# A nanobody against a bacterial translational repressor

The target is the cytotoxic translational repressor of a toxin-antitoxin stability system from Candidatus Kaiserbacteria, or possibly one domain of it.

Target sequence: MEWTFFFSQQAEKFLAHRHLPDTFAIEPVRRAIQKLMGEVVAVDLRKTSGKWVNCYRVRTGKVRVIFSINFERYHVLIEVVDNRGSVYR

Starting nanobody (VHH): DVQLVESGGGLVNPGGSLRLSCAASGRTDSISTTGWFRQAPGKEREFVVAIYSNGSTLDAVSLEGRFTISRDNAKNTVYLQINSLRPEDTAVYYCASTPWYIVAPQLPVEYFDYWGQGTLVTVSS

This is the structural model for those sequences.
Amino acid sequence: MEWTFFFSQQAEKFLAHRHLPDTFAIEPVRRAIQKLMGEVVAVDLRKTSGKWVNCYRVRTGKVRVIFSINFERYHVLIEVVDNRGSVYR
Amino acid sequence: DVQLVESGGGLVNPGGSLRLSCAASGRTDSISTTGWFRQAPGKEREFVVAIYSNGSTLDAVSLEGRFTISRDNAKNTVYLQINSLRPEDTAVYYCASTPWYIVAPQLPVEYFDYWGQGTLVTVSS
Repeated sequence: MEWTFFFSQQAEKFLAHRHLPDTFAIEPVRRAIQKLMGEVVAVDLRKTSGKWVNCYRVRTGKVRVIFSINFERYHVLIEVVDNRGSVYR
Repeated sequence: DVQLVESGGGLVNPGGSLRLSCAASGRTDSISTTGWFRQAPGKEREFVVAIYSNGSTLDAVSLEGRFTISRDNAKNTVYLQINSLRPEDTAVYYCASTPWYIVAPQLPVEYFDYWGQGTLVTVSS
């Protein structure tokens, strides 16, 4: 089954501003999904809390990706792509 | 919230061309993806083509590049250019939009939040 990735406008704009392809966010999220499904995969994956409760976070280089997963429909909602440790203003 | 109105349908001869328009109003700043769908008599509504806010497009492979989507941001209007029209292109054409940028091999109807009323294209046989 192939996963469908939905990007928020924030995530889409971040990637466009940095001239990054969507695969920049998709690849680490695919590894996170593999790990969540029980595969042995090297990925910096954590559950989030607060505003992003019920989401996961993956980090790649200086960037983090916050996303949620619907395992029944094979949908991933990529809510945030930003620099690690950023303070949102 | 978002309203979409299609126009430009009509009766055309085989081999001809037609340009459909989809005018958006309301919260148009929240649109990321606009797509065209069509529904021929007795068939399910099928994906034709989509355009993203970044200008990239996604085409249904089976349509052989005869359908081209474009956008005029100043008018909040998306166009569908249909070339080399065939009788099997006869359908009601719908425009639809969603706030999501969606990465998938095709975009089914359930991914779209807002729909126009449709415009009929009839290609004479």

The site centres on the target's strand from T4 to F7, flanked by strand residues H75 and L77, helical Q9, E12, D22 and I26, and loop residues E2, S8 and R73. Numbering is sequential along each chain, with no antibody scheme.

Every structure and effect here comes from computer prediction, and none is measured. Each round alters the binder and compares it with the baseline, the best design so far.

## The binder's loops at the site

Problem 1. Is the T33V, A104G variant predicted to bind more weakly than the baseline, or more strongly?

Solution. Much more weakly, the prediction says. In the binder's CDR3, A104 packs against target T4, whereas glycine only grazes W3 and T4. CDR1 position 33 has no steady contact either way. The binder's D29, Y101 and Y111 lose hydrogen bonds to target Q9, D22 and T4, respectively, outweighing, it seems, new contacts from P108 to target F6 and E110 to target R73. Glycine's flexibility may unsettle the loop.

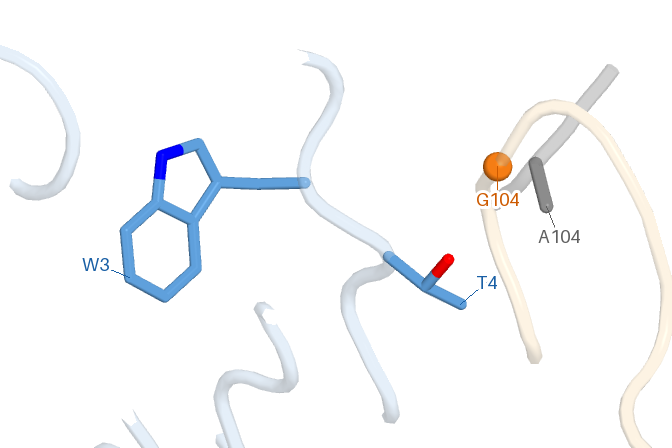
A104G beside target W3 and T4, with the old side chain gray, the new orange and target residues blue. These views use one predicted model apiece and draw its polar contacts as dashes; some don't hold up in repeat predictions, and the text doesn't count them.

Problem 2. For D29S with Y101W, in which direction does predicted binding move?

Solution. Downward, as modelled. CDR1 position 29 keeps its backbone hydrogen bond to target Q9. Tryptophan at 101 preserves the backbone pairing with target F7 and reaches L15, but drops tyrosine's hydrogen bond to D22. Extra bulk brings no evident benefit, though either change could be responsible.

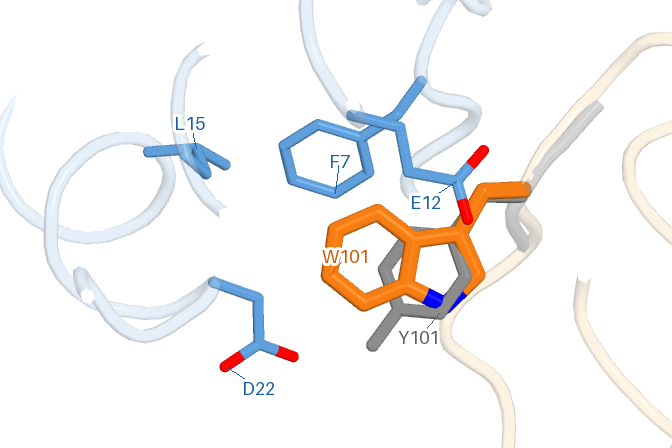
Y101W with target F7, E12, L15 and D22.

Problem 3. Are S53G and Y101F together harmful or helpful?

Solution. Harmful, by prediction. Each removes a hydroxyl facing an acidic target residue: CDR2's S53 loses its hydrogen bond to E12, and F101 loses contact with D22 while staying against F7 and E12. Leaving these carboxylates with fewer partners is a plausible cost.

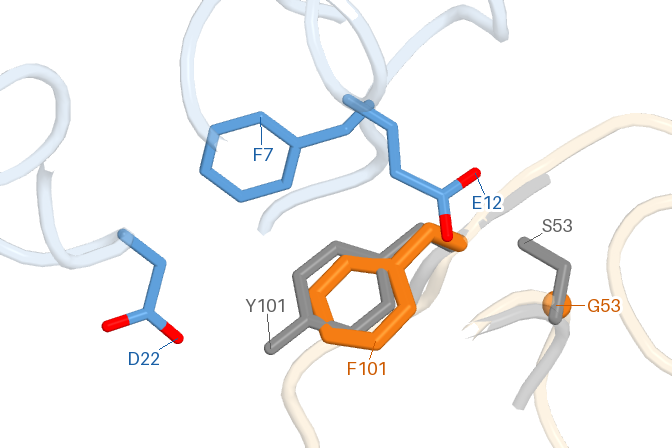
Y101F and S53G with target F7, E12 and D22.

Problem 4. How does the S32T, P105S variant stack up against the baseline?

Solution. Ahead in predicted binding, so both changes carry forward. CDR1 position 32 switches its hydrogen bond from target E12 to Q9. Position 105 just brushes target E2 before and after, and binder A104 leaves target T4. Threonine may hold its hydroxyl more favorably, or removing proline may relax CDR3.

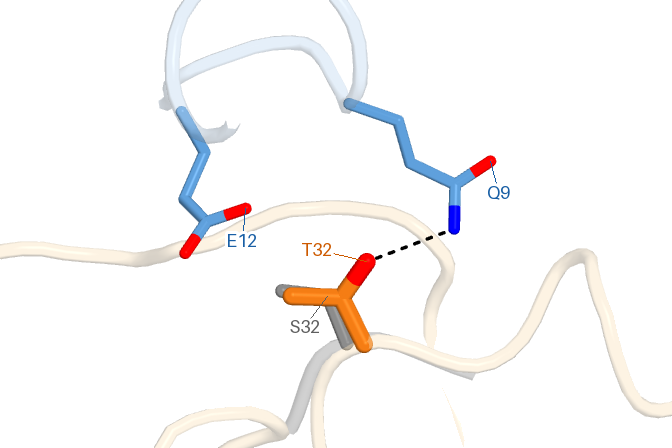
S32T with target Q9 and E12.

## CDR3 along the target's strand, and supporting positions

Problem 5. Is S30K with Y111N expected to weaken or strengthen binding?

Solution. Weaken it, most likely. In CDR3, Y111 hydrogen-bonds to target T4 and H75 and packs against both, along with F6. Asparagine retains only the F6 contact, presumably lacking the reach, although binder A104 returns to T4. CDR1 position 30 stays at the fringe of target Q9.

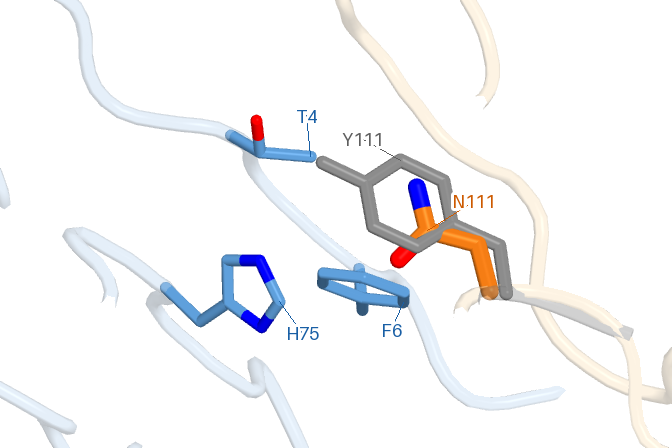
Y111N with target T4, F6 and H75.

Problem 6. Which way does modelled binding go with I102L and V103F?

Solution. Sharply downward in the prediction, which yields no reliable complex. Binder I102 normally rests on target F6, while V103 pairs backbones with F5 and nestles among F7, D22 and I26. Both are beta-branched residues, suited to an extended strand. Their replacements lack that branching, and phenylalanine may crowd the pocket.

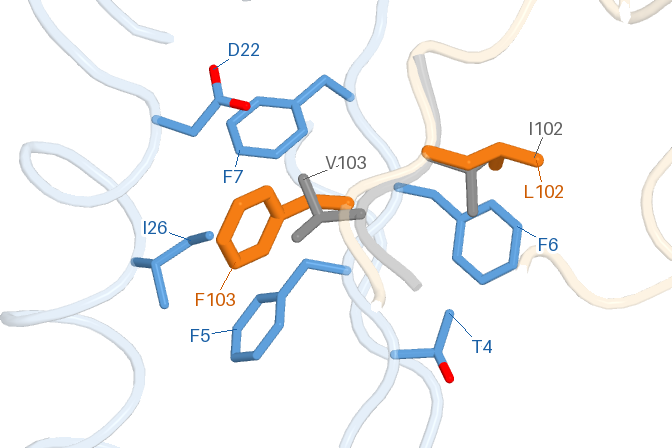
V103F and I102L with target T4, F5, F6, F7, D22 and I26.

Problem 7. Is T33V with L58K harmful or helpful?

Solution. Helpful, the computation suggests, and both join the baseline. Neither position, in CDR1 and CDR2 respectively, steadily touches the target, so any effect appears indirect. Binder A104 regains target T4 and S105 hydrogen-bonds to E2, while Y101 gives up its bond to D22, which is evidently dispensable. Since T33V is tolerated here, A104G becomes the likelier cause of round 1's decline.

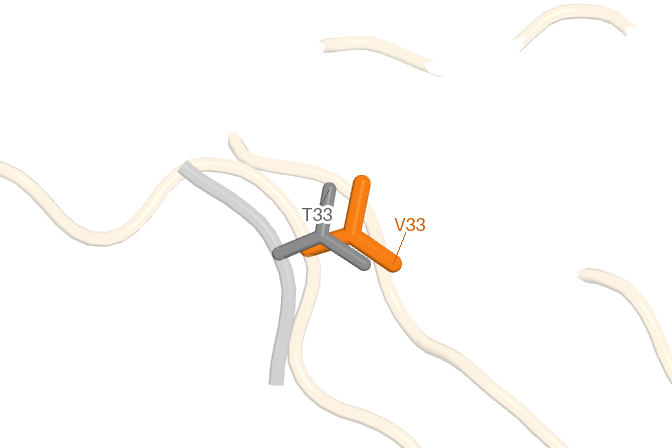
T33V, with no target residue near enough to draw.

Problem 8. How does A104L with Y111A compare with the baseline?

Solution. Far behind in predicted binding, with no dependable placement on the target. Both binder positions normally meet target T4. Alanine at 111 removes the ring that also covers F6 and H75, while leucine may be too large for 104.

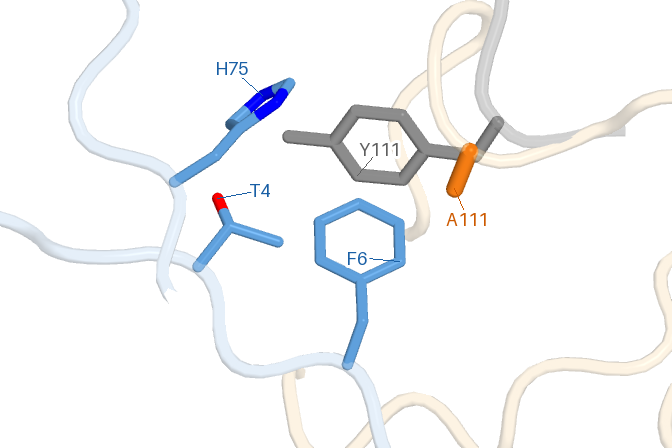
Y111A with target T4, F6 and H75.

Problem 9. Is the T32S, W100E variant expected to bind more weakly or more strongly?

Solution. Much more weakly, by prediction, and its binding mode is unresolved. CDR3's W100 spreads across target F6, F7, S8 and L77, a largely nonpolar surface ill suited to glutamate's charge. T32S replaces a hydrogen-bond partner of target Q9, but earlier designs dock with serine there, which points toward W100E.

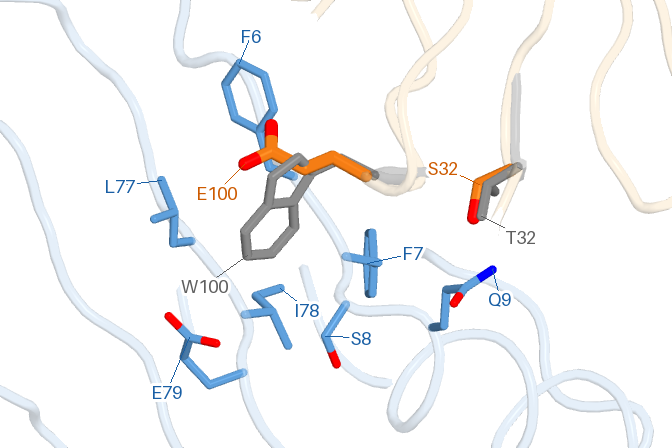
W100E and T32S laid onto the earlier design's pose, with target F6, F7, S8, Q9 and L77.

Problem 10. For I102F with Y111F, what is the direction of any shift in predicted binding?

Solution. Steeply downward, as computed, with no convincing pose. Position 111 loses the hydroxyl that can bond to target T4 and H75, and 102 gains a ring beside target F6. Either the missing polar group or the added bulk could matter.

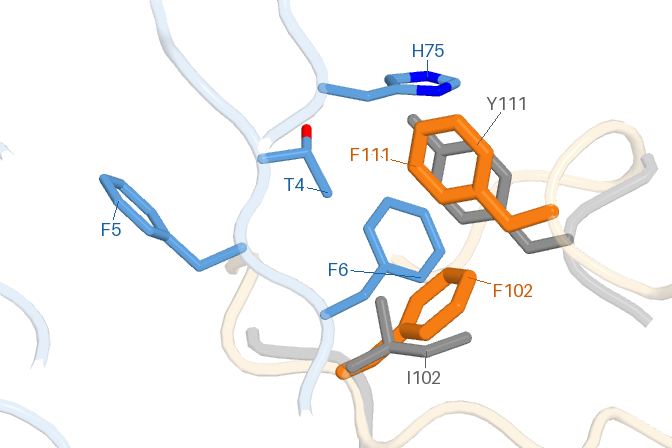
Y111F and I102F with target T4, F5, F6 and H75.

Problem 11. Do I102W and S105R harm or help?

Solution. They are predicted to harm greatly, leaving the docking uncertain. Arginine might seem a match for target E2, but it replaces a serine already hydrogen-bonded there. Tryptophan may also overfill isoleucine's place on target F6.

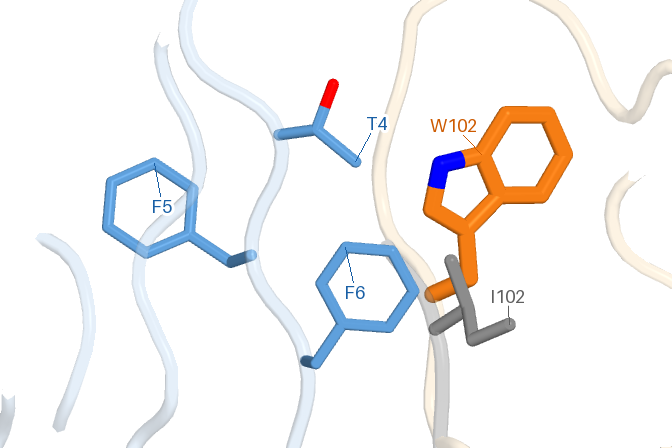
I102W with target T4, F5 and F6.

Problem 12. Where does the W100Y, Y101L variant stand against the baseline?

Solution. Far behind, by prediction, without a trustworthy complex. The changes shrink the ring covering target F6 and L77 and remove the one against F7 and E12. These neighbouring aromatics probably help seat CDR3 on the strand.

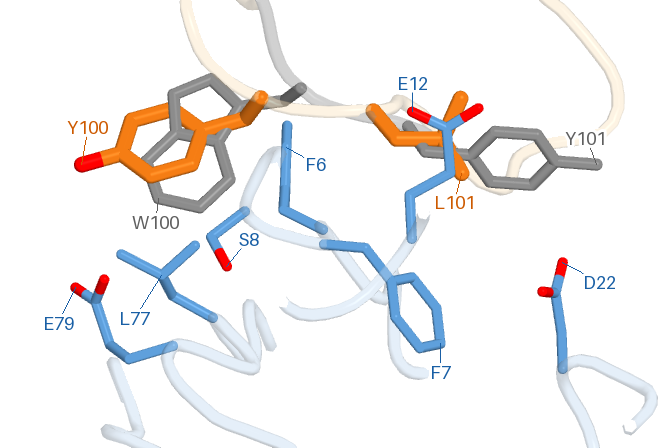
W100Y and Y101L with target F6, F7, S8, E12, D22 and L77.

Problem 13. Would V103K with Y111W make predicted binding weaker or stronger?

Solution. Much weaker, as modelled, and no pose is credible. Although target D22 is nearby, lysine puts a long, charged chain where valine fits against F7 and I26. Tryptophan at 111 cannot reproduce tyrosine's hydroxyl geometry at target T4 and H75. Either could disrupt the fit.

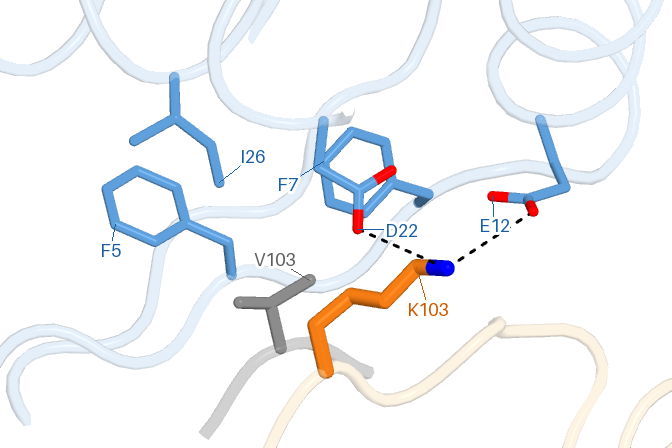
V103K with target F5, F7, D22 and I26.

## The far end of the CDR3 loop

Problem 14. In which direction do P108K and V109A move computed binding?

Solution. Upward, according to the prediction, and both are carried forward. Neither CDR3 position has a steady target contact before or after. Their neighbour E110 forms a salt bridge with target R73, while binder Y111 loses its hydrogen bond to H75 but stays packed there. Replacing proline and trimming valine may let the loop present E110 better.

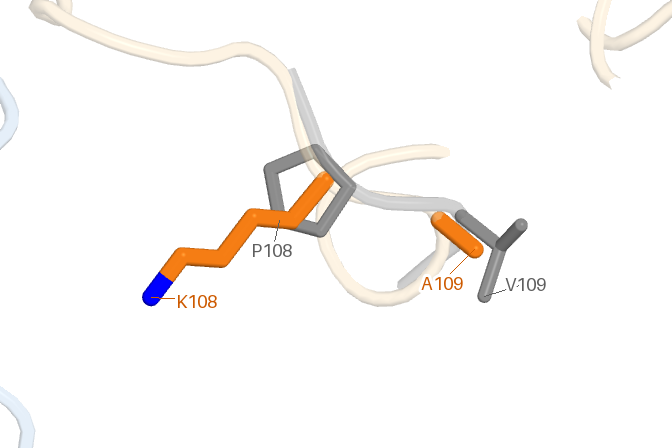
P108K and V109A, with no target residue close enough to show.

Problem 15. Is D29Y with Y111Q harmful or helpful?

Solution. Very harmful, the model indicates. Binder position 29 keeps its backbone bond to target Q9, and S30 adds another. However, Q111 holds only target F6, letting go of T4 and H75, and the E110 salt bridge to target R73 disappears. As in round 5, an amide seems a poor substitute for tyrosine.

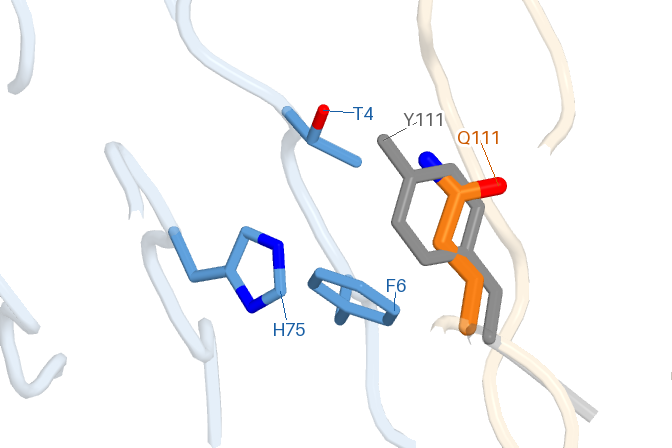
Y111Q with target T4, F6 and H75.

## The surface around target F6 and Q9

Problem 16. How does P99Y with W100I measure up to the baseline?

Solution. Far behind in computed binding. Isoleucine at 100 touches only target F6, abandoning F7, S8 and L77, and position 99 remains marginal. Binder D29 and T32 lose their bonds to target Q9 and Y111 leaves H75, though Y101 recovers D22. Tryptophan's breadth may position the other loop residues as well.

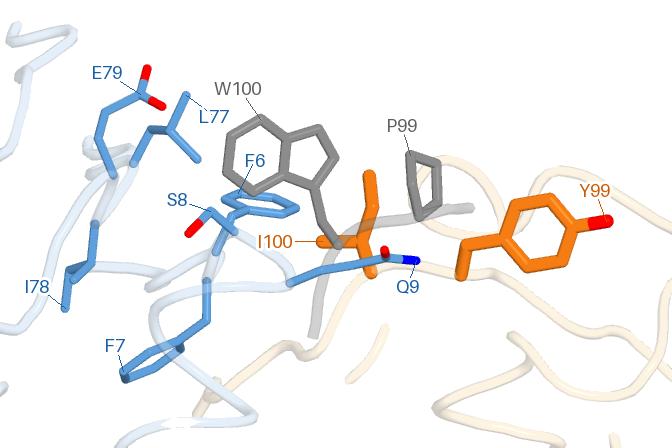
W100I and P99Y with target F6, F7, S8, Q9 and L77.

Problem 17. Is the W100T, Y101F variant predicted to bind more weakly or more strongly?

Solution. Much more weakly, as modelled. F101 keeps tyrosine's contacts with target F7 and E12, but T100 reaches only F6. Binder D29 and T32 again release target Q9, suggesting that the lost tryptophan is the main cost.

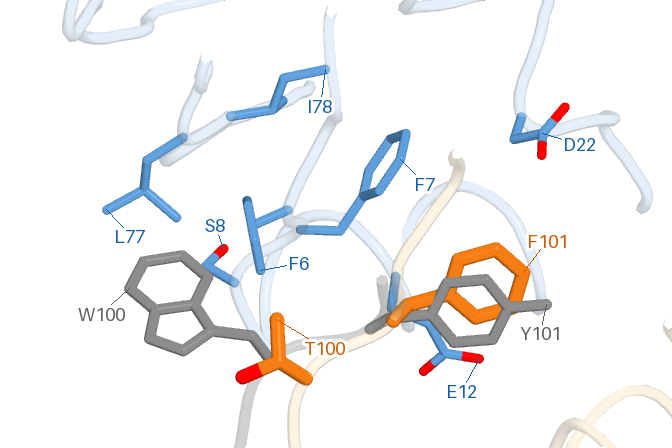
Y101F and W100T with target F6, F7, S8, E12, D22 and L77.

Problem 18. For S30D with I102F, which way does modelled binding shift?

Solution. Far downward, as predicted. Position 30 still only skims target Q9, and F102 still packs on F6. Further along the binder, A104 loses target T4 and S105 loses E2. The larger ring may displace that stretch, though S30D could contribute.

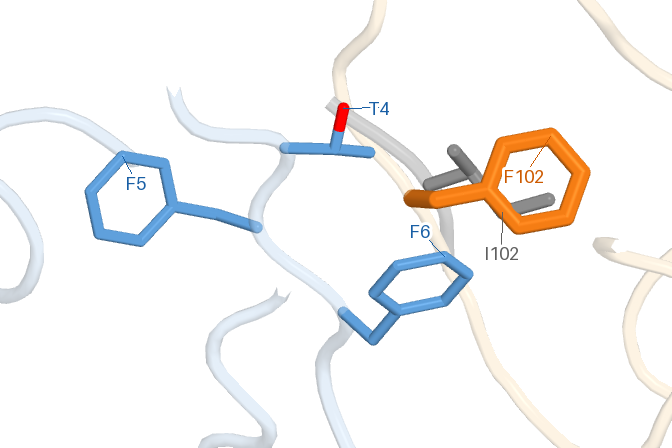
I102F with target T4, F5 and F6.

Problem 19. Are W100I and I102M harmful or helpful?

Solution. Strongly harmful, by prediction. M102 adds target T4 to its F6 contact, and binder Y101 bonds to D22 again. Yet I100 retreats to F6 alone and CDR1's bonds to target Q9 vanish, repeating the pattern of rounds 16 and 17.

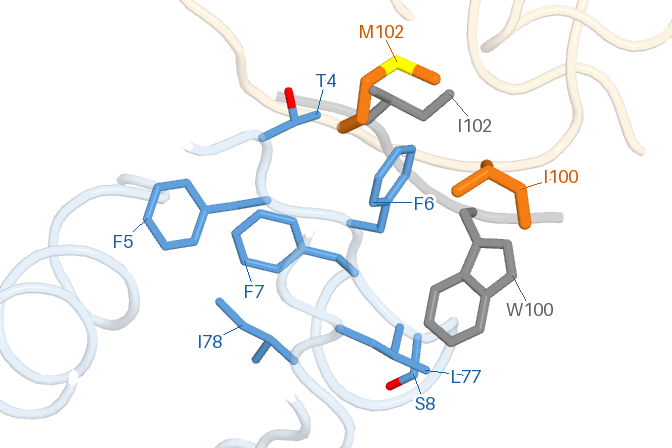
W100I and I102M with target T4, F6, F7, S8 and L77.

## The whole interface

The best design comes from round 14 and carries S32T, T33V, L58K, P105S, P108K and V109A. Its interface is confidently modelled, and it is predicted to bind far better than the start.

Final sequence: DVQLVESGGGLVNPGGSLRLSCAASGRTDSITVTGWFRQAPGKEREFVVAIYSNGSTKDAVSLEGRFTISRDNAKNTVYLQINSLRPEDTAVYYCASTPWYIVASQLKAEYFDYWGQGTLVTVSS

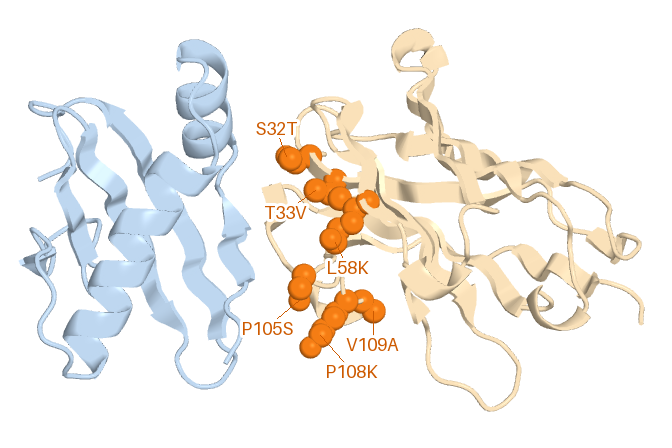
The final complex, with the target pale blue, the binder pale orange and side chains that differ from the start as orange spheres.

The predictions favor a CDR3 lying along the target's strand, with binder Y101 and V103 pairing backbones with target F7 and F5. They favor broad tryptophan at 100 over target F6 and L77, tyrosine at 101, compact branched residues at 102 and 103, alanine at 104, and tyrosine at 111 spanning target T4, F6 and H75. Polar contacts ring this core: the binder's D29 backbone and T32 meet target Q9, S105 meets E2, and E110 meets R73.

Changes always come in pairs, so individual contributions remain inferences. Still, the predictions argue against shrinking 100 or 111, enlarging 102 or 103, putting glycine at 104, or introducing charge at 100 or 103. The predicted gains all come from leaving that core intact and adjusting its edges and supporting loop positions.